The target is a lipocalin-like domain-containing protein from leotiomyceta.

Target sequence: MERPKSLRSQLTGSWSLESYYAYLPKDPSDIYHPMGPNATGIIMYEIERNGSPMYTSDGYMSAQLCNPEPSSTAAQPYIAYTGAFWLDEAGDEKGPLLHHQMRDSNLSALRGDVQRRLMKITDENDGSRYLTLAPEGPMVIGPDGLERVLVVRWKRLEDNSDGLRSHPSKDVGGKL

Starting minibinder: MRRKKTPEEREAARRLKAMPKRLLPRIAGFWEFSADQLERIANDPDAEWSDEVKAALRFAAMLVRAAEARR

Here is the predicted structure of the unmutated complex.
């Protein structure tokens, strides 16, 4: 078997939201969906190839999560943020630790904060690859005030060939 | 000028106070934040949150803060 690529290398690219849920540790079948059962989203990671030390900044990321069926009183249909990321591959006793800087966000009060995520990449027999992100421990999630384990699971999107796409050229004839 | 609330207005106020729990599933992503972060979101002067959303965010912050204090 070939040696697997580094976690940082495997992380690079785009991932589509597969599931976003929180379960009760004492009864894992008790599942709460903070963004509804049909949440959608994309998360992307691009490694910065010049100038940054490996363990101080690895590059930039972008995340969007959307509740496609918000209630009539929904505060907003989605959460979005972009910023730097860095990965501590050694992590601590719980595994590798991924950091997301919220440099820009639709939640402007949080600009500059850093979110920490336990991460795991798994490969399935059909060639699919998944990224699982979770907070470092249980959190209060939902109106019952109970602590739950939040899990966000992303499926790897296929690359578009050699990273280039044809698209129509525009305005070459825009003389009027 | 203040006026005395009708029974209907008092019932509406009670329902509004209970509404933050009904809104909590709808403030998606906010559960991933600390009590201090939730309070900053709720109190952001540049955000145009409704009174209902502000109440829901502050209620969530209270729940998170209670859990943090138990650690």
């Amino acid at each position: 078997m070939e040696r697997p690529k580094s976690l940082r290398s495997q992380l690079t690219g785009s991932w589509s939201l597969e599931s976003y849920y929180a379960y009760l540790p004492k009864d894992p079948s008790d599942i709460y969906h903070p963004m509804g059962p049909n949440a959608t989203g994309i998360i992307m990671y691009e490694i910065e190839r010049n100038g940054s030390p490996m363990y101080t900044s690895d590059g930039y990321m972008s995340a969007q999560l959307c509740n496609p069926e918000p209630s009539s009183t929904a505060a907003q249909p989605y959460i979005a943020y972009t910023g730097a990321f860095w990965l501590d591959e050694a992590g601590d006793e719980k595994g590798p630790l991924l950091h997301h800087q919220m440099r820009d966000s639709n939640l402007s009060a949080l600009r500059g904060d850093v979110q920490r995520r336990l991460m795991k990449i798994t490969d399935e027999n059909d060639g699919s690859r998944y990224l699982t992100l979770a907070p470092e421990g249980p959190m209060v999630i939902g109106p019952d005030g109970l602590e739950r384990v939040l899990v966000v699971r992303w499926k790897r999107l296929e690359d578009n060939s050699d990273g280039l796409r044809s698209h129509p050229s525009k305005d070459v004839g825009g003389k009027l | 000028m203040r006026r005395k609330k009708t029974p209907e207005e008092r019932e509406a106020a009670r329902r509004l106070k209970a509404m933050p729990k009904r809104l909590l599933p709808r403030i998606a992503g906010f559960w991933e934040f600390s009590a201090d972060q939730l309070e900053r979101i709720a109190n952001d002067p540049d955000a145009e949150w409704s009174d209902e959303v502000k109440a829901a965010l502050r209620f969530a912050a209270m729940l998170v803060r209670a859990a943090e204090a138990r650690r």

All structures and outcomes here are model predictions, and none has been checked by experiment.

Problem: What follows from swapping the binder's Ala13 to Val, Gly29 to Pro and Asp46 to Glu?

Solution: The modelled interface improves, and this design becomes the baseline. In helix 2, Pro29 rests against the target's Met35 and Ala74, where glycine made little contact. The longer Glu46 reaches from its loop to hydrogen-bond with target Ser108, while Val13 only grazes the target. No swap can be credited separately.

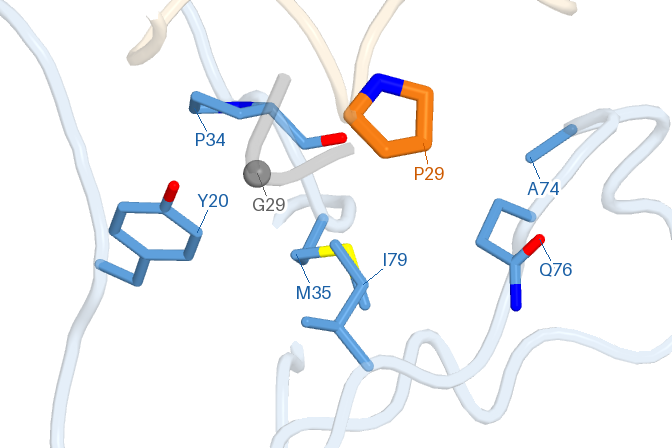
Gly29 to Pro near target Met35, Ala74 and Ile79, with the old side chain gray, the new one orange and target residues blue. Each close-up shows one of several predicted models, with close polar atoms joined by dashes; the text counts only contacts that most of the models share.

Problem: How does the binder fare with Arg26 to Ile, in helix 2?

Solution: It is expected to be a weaker binder. Isoleucine keeps the packing on target Thr73 and the backbone bond to target Ala75, but cannot supply arginine's hydrogen bond to the Thr73 backbone. That bond may matter in this baseline.

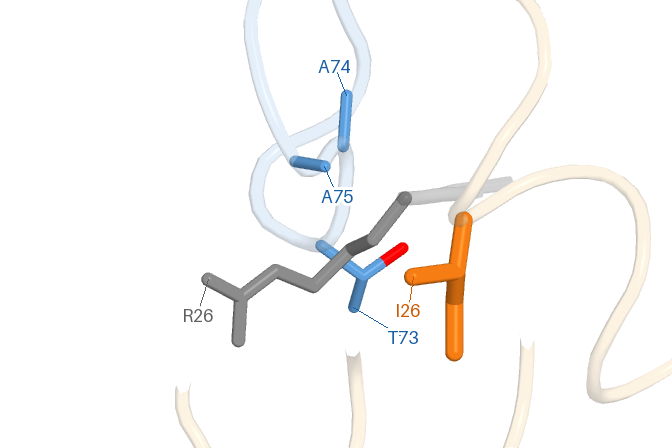
Arg26 to Ile beside target Thr73, Ala74 and Ala75.

Problem: What about Lys5 to Met, Arg22 to Ser and Arg26 to Val together?

Solution: The design is far less likely to bind, by the model, which cannot place it reliably. The swaps remove positive side chains that lay against the target's Gly145 (Lys5) and at or near its Thr73 (Arg22, Arg26). Their separate effects are unclear.

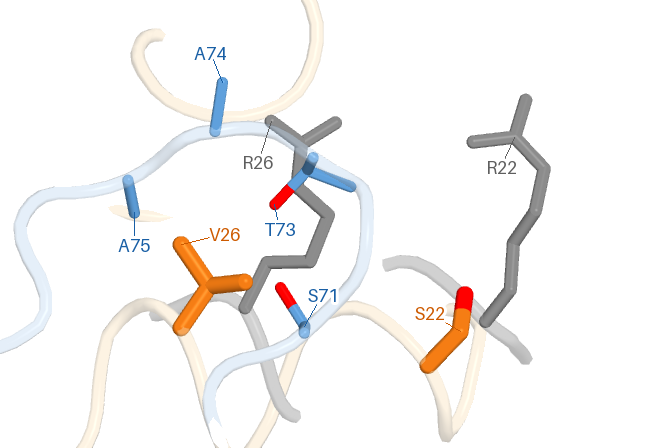
Arg26 to Val and Arg22 to Ser near target Ser71, Thr73 and Ala75.

Problem: What does Arg26 to Val do alone?

Solution: It is predicted to be very damaging. Valine touches target Ala75, but the packing on target Thr73 and the hydrogen bonds to both residues disappear. It keeps less than isoleucine did, which may explain the larger setback here.

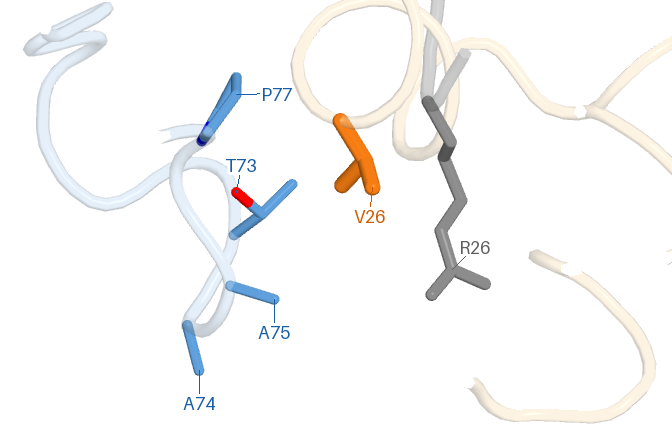
Arg26 to Val beside target Thr73, Ala75 and Pro77.

Problem: How do Ala28 to Ile, Phe33 to Ala and Leu63 to Gln affect the design?

Solution: The modelled interface deteriorates sharply, leaving no dependable pose. In the baseline, the binder's Ala28 meets target Tyr32, Phe33 covers target Leu107 and Leu110, and Leu63 lies on target Val140 and Gly145. Crowding at the first site or lost hydrophobic contact at the others could be responsible.

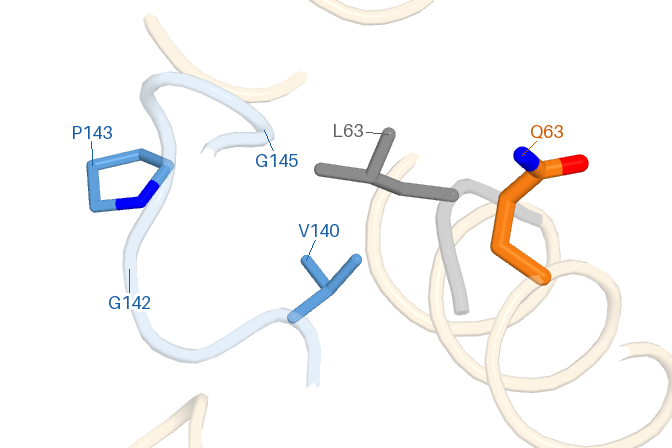
Leu63 to Gln, laid onto the baseline's pose, near target Val140, Pro143 and Gly145.

Problem: What is the effect of Arg2 to Ser, Pro25 to Asp and Trp31 to Leu?

Solution: A weaker binder is expected. Trp31, in helix 2, hydrogen-bonds to target Tyr32 and spreads across the target's Ile141, Gly142 and Pro143, whereas the smaller leucine retains only Ile141. Binder positions 2 and 25 make little or no contact either way, so losing the ring is the likeliest cause, though it is not isolated.

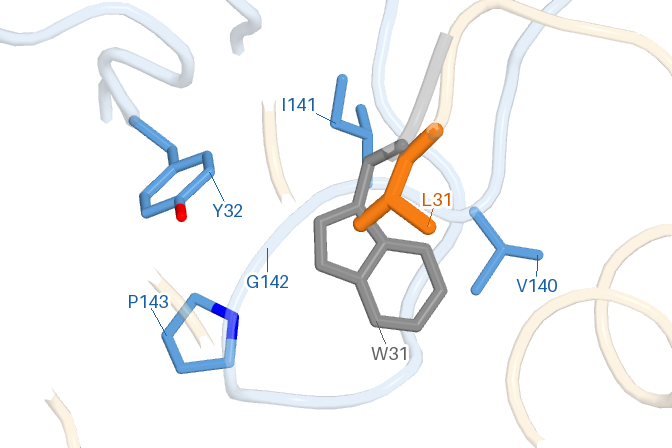
Trp31 to Leu beside target Tyr32, Ile141, Gly142 and Pro143.

Problem: What happens with Ala28 to Gly, in helix 2?

Solution: The model makes binding much less likely. Without the methyl group, packing on target Tyr32 fades to a light touch. Glycine can also loosen a helix, but the contacts hardly explain so large an effect.

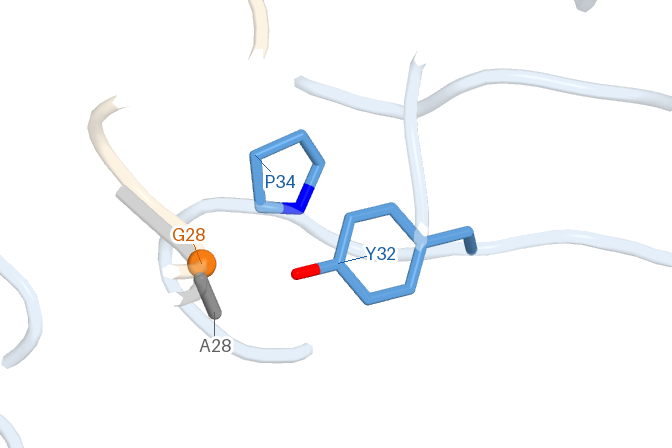
Ala28 to Gly beside target Tyr32 and Pro34.

Problem: How does Arg26 to Val combine with Ala28 to Gly and Glu32 to Gln?

Solution: The combination is predicted to be advantageous and becomes the baseline. The binder's Glu32 had a hydrogen bond to target Tyr20 and a salt bridge to target Arg117. Gln32, whose amide both donates and accepts, hydrogen-bonds to both and also to target Gln115. Val26 and Gly28 make almost no contact, and each was damaging alone. Glutamine therefore plausibly drives the gain, although it is never tried alone and the swaps may depend on one another.

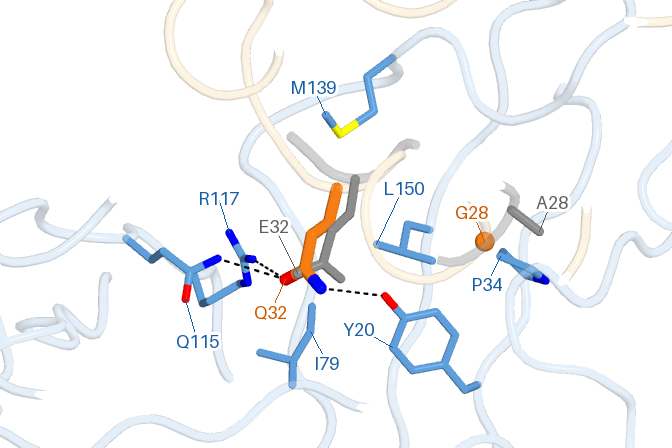
Glu32 to Gln and Ala28 to Gly near target Tyr20, Pro34, Gln115 and Arg117.

Problem: What comes of Pro29 to Gly, Gln37 to Asp and Arg40 to Glu?

Solution: They are predicted to be severely damaging, and no reliable complex emerges. Glycine gives up the proline that packed on target Met35 and Ile79. In helix 3, Gln37 and Arg40 both bonded to target Asp113, and acids in their place would be expected to repel it.

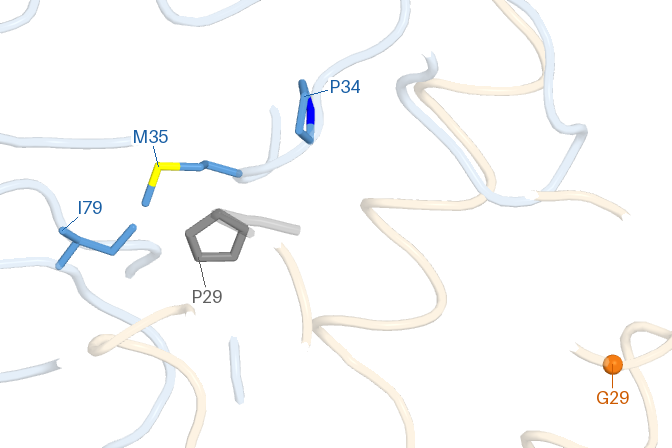
Pro29 to Gly, laid onto the baseline's pose, near target Pro34, Met35 and Ile79.

Problem: And Gln37 to Asp by itself?

Solution: A far weaker binder is expected, again without a trustworthy pose. Glutamine packed on target Leu110 and hydrogen-bonded to target Asp113. Aspartate is shorter, lacks the donor and brings a like charge, which probably explains why this swap suffices to disrupt the modelled complex.

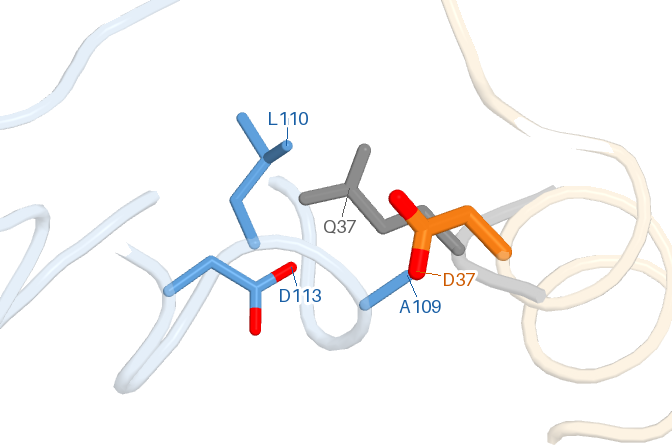
Gln37 to Asp near target Ala109, Leu110 and Asp113.

Problem: How does the design respond to Val13 to Leu, Val26 to Met and Arg40 to Trp?

Solution: It is much less likely to bind, by the model, and its placement is uncertain. The binder's Val13 touched target Asp144, while Val26 had no lasting contact. Arg40 paired with target Asp113 and hydrogen-bonded to the backbone of target Ala109. Bulky, uncharged tryptophan cannot form that salt bridge, making it the main suspect.

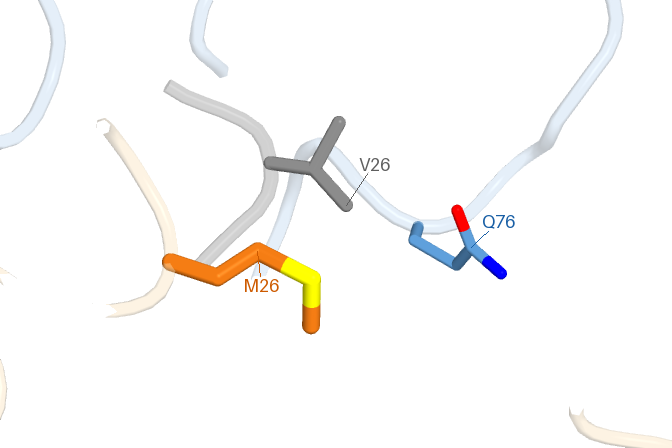
Val26 to Met, laid onto the baseline's pose, near target Gln76.

Problem: What do Arg2 to Met, Leu16 to Lys and Gln32 to Phe bring?

Solution: The modelled interface deteriorates greatly. Phe32 packs on target Tyr20 and Ile79 but forfeits glutamine's hydrogen bonds, suggesting that this site needs a polar partner. The binder's Lys16 still contacts target Pro143, as leucine did, and position 2 loses only a glancing contact with target Lys26.

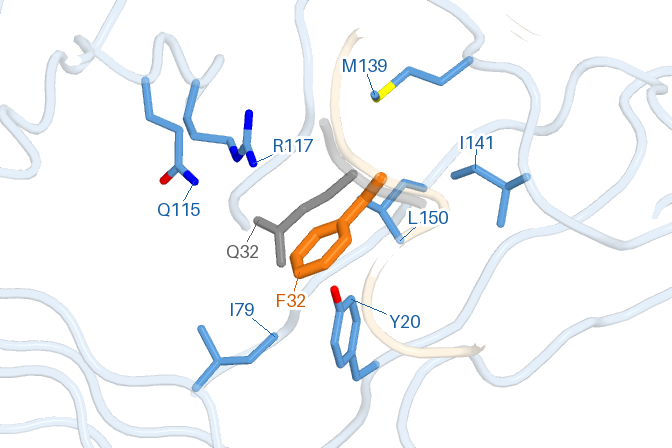
Gln32 to Phe among target Tyr20, Ile79, Gln115 and Arg117.

Problem: What is the result of Lys17 to Glu, in helix 1?

Solution: The swap is predicted to be damaging. Lysine lay against target Asp144, while glutamate makes no lasting contact, and the binder's Val13 also leaves that aspartate. Repulsion between the acids is a reasonable explanation.

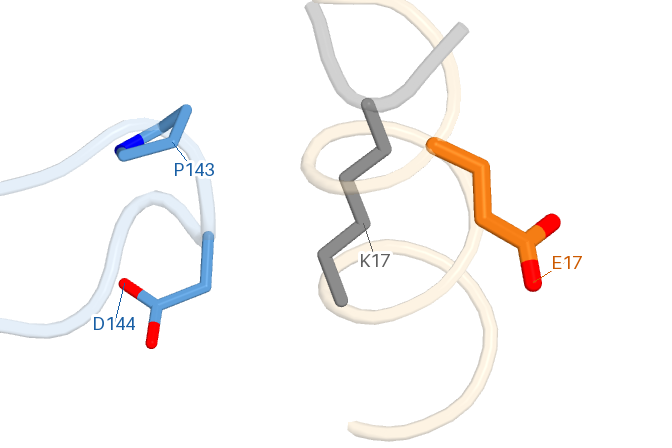
Lys17 to Glu near target Pro143 and Asp144.

Problem: How do Trp31 to Leu, Arg40 to Lys and Ile41 to Arg work together?

Solution: Binding becomes far less likely, by the model, which settles on no convincing arrangement. The design gives up tryptophan's broad contact with target Val140 through Pro143, alters the partner of target Asp113, and puts a charge where isoleucine met target Leu110. Any of these could contribute.

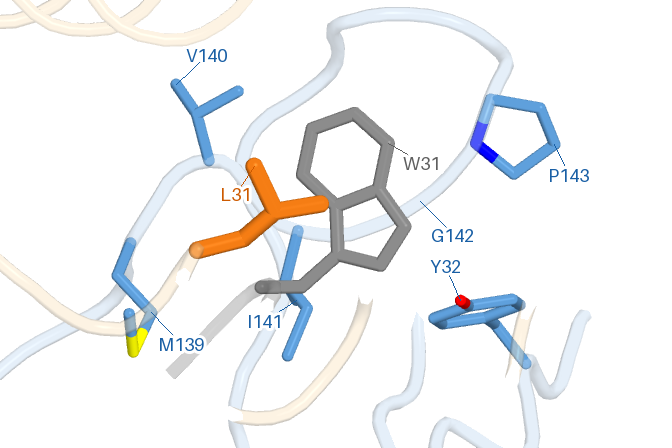
Trp31 to Leu beside target Val140, Ile141, Gly142 and Pro143.

Problem: What follows from Arg2 to Met, Arg40 to Lys and Val64 to Arg?

Solution: This is expected to be a much weaker binder. Despite its charge, Lys40 loses the salt bridge to target Asp113 and only brushes target Ala109, so arginine's reach and shape may matter. In helix 4, Arg64 trades valine's packing on target Val140 for a hydrogen bond to its backbone and contact with target Met139. Met2 makes no lasting contact, and no swap is isolated.

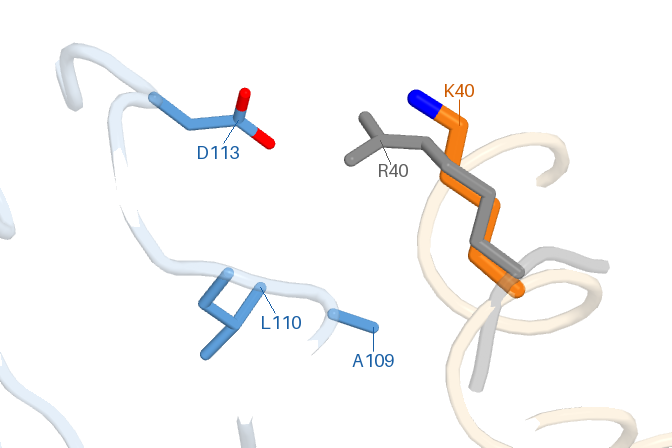
Arg40 to Lys near target Ala109, Leu110 and Asp113.

Problem: What does Pro25 to Asp, in helix 2, do alone?

Solution: The modelled interface improves, and the swap is kept. Proline only skimmed target Pro34 and Asn67, whereas aspartate hydrogen-bonds to target Ser71, a likely source of the gain. Its earlier appearance came on a different baseline, alongside the loss of the binder's Trp31.

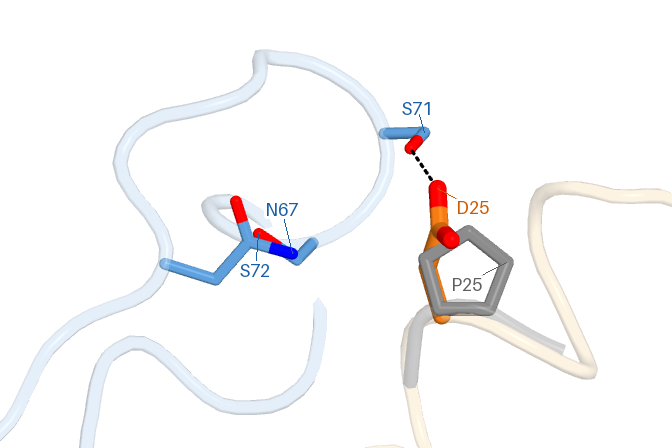
Pro25 to Asp near target Asn67, Ser71 and Ser72.

This design is the best overall and is expected to be a far stronger binder than the start, with a confidently modelled interface. It carries Val13, Asp25, Val26, Gly28, Pro29, Gln32 and Glu46.

Final sequence: MRRKKTPEEREAVRRLKAMPKRLLDVIGPFWQFSADQLERIANDPEAEWSDEVKAALRFAAMLVRAAEARR

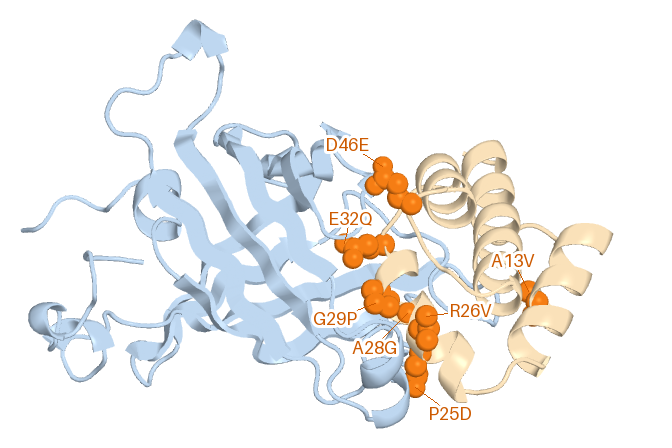
The final complex, with the target pale blue, the binder pale orange and side chains that differ from the start as orange spheres.

The predictions favor hydrophobic binder side chains on the target's nonpolar patches: Trp31 across Val140 to Pro143, Phe33 and Ile41 against Leu110, Phe30 on Leu107, and Pro29 on Met35 and Ile79. Support for these comes from modelled contacts and combined swaps.

They also favor well-matched polar partners: Gln32 for the target's Tyr20, Gln115 and Arg117, Gln37 and Arg40 for its Asp113, Lys17 beside its Asp144, Asp25 for its Ser71, and Glu46 for its Ser108. They disfavor acids facing the target's Asp113 or Asp144 and, less certainly, an aromatic ring at binder position 32, leucine at 31 or any tested replacement for Arg40. Binder positions 26 and 28 depend on context, since valine and glycine there fare well only together and alongside Gln32.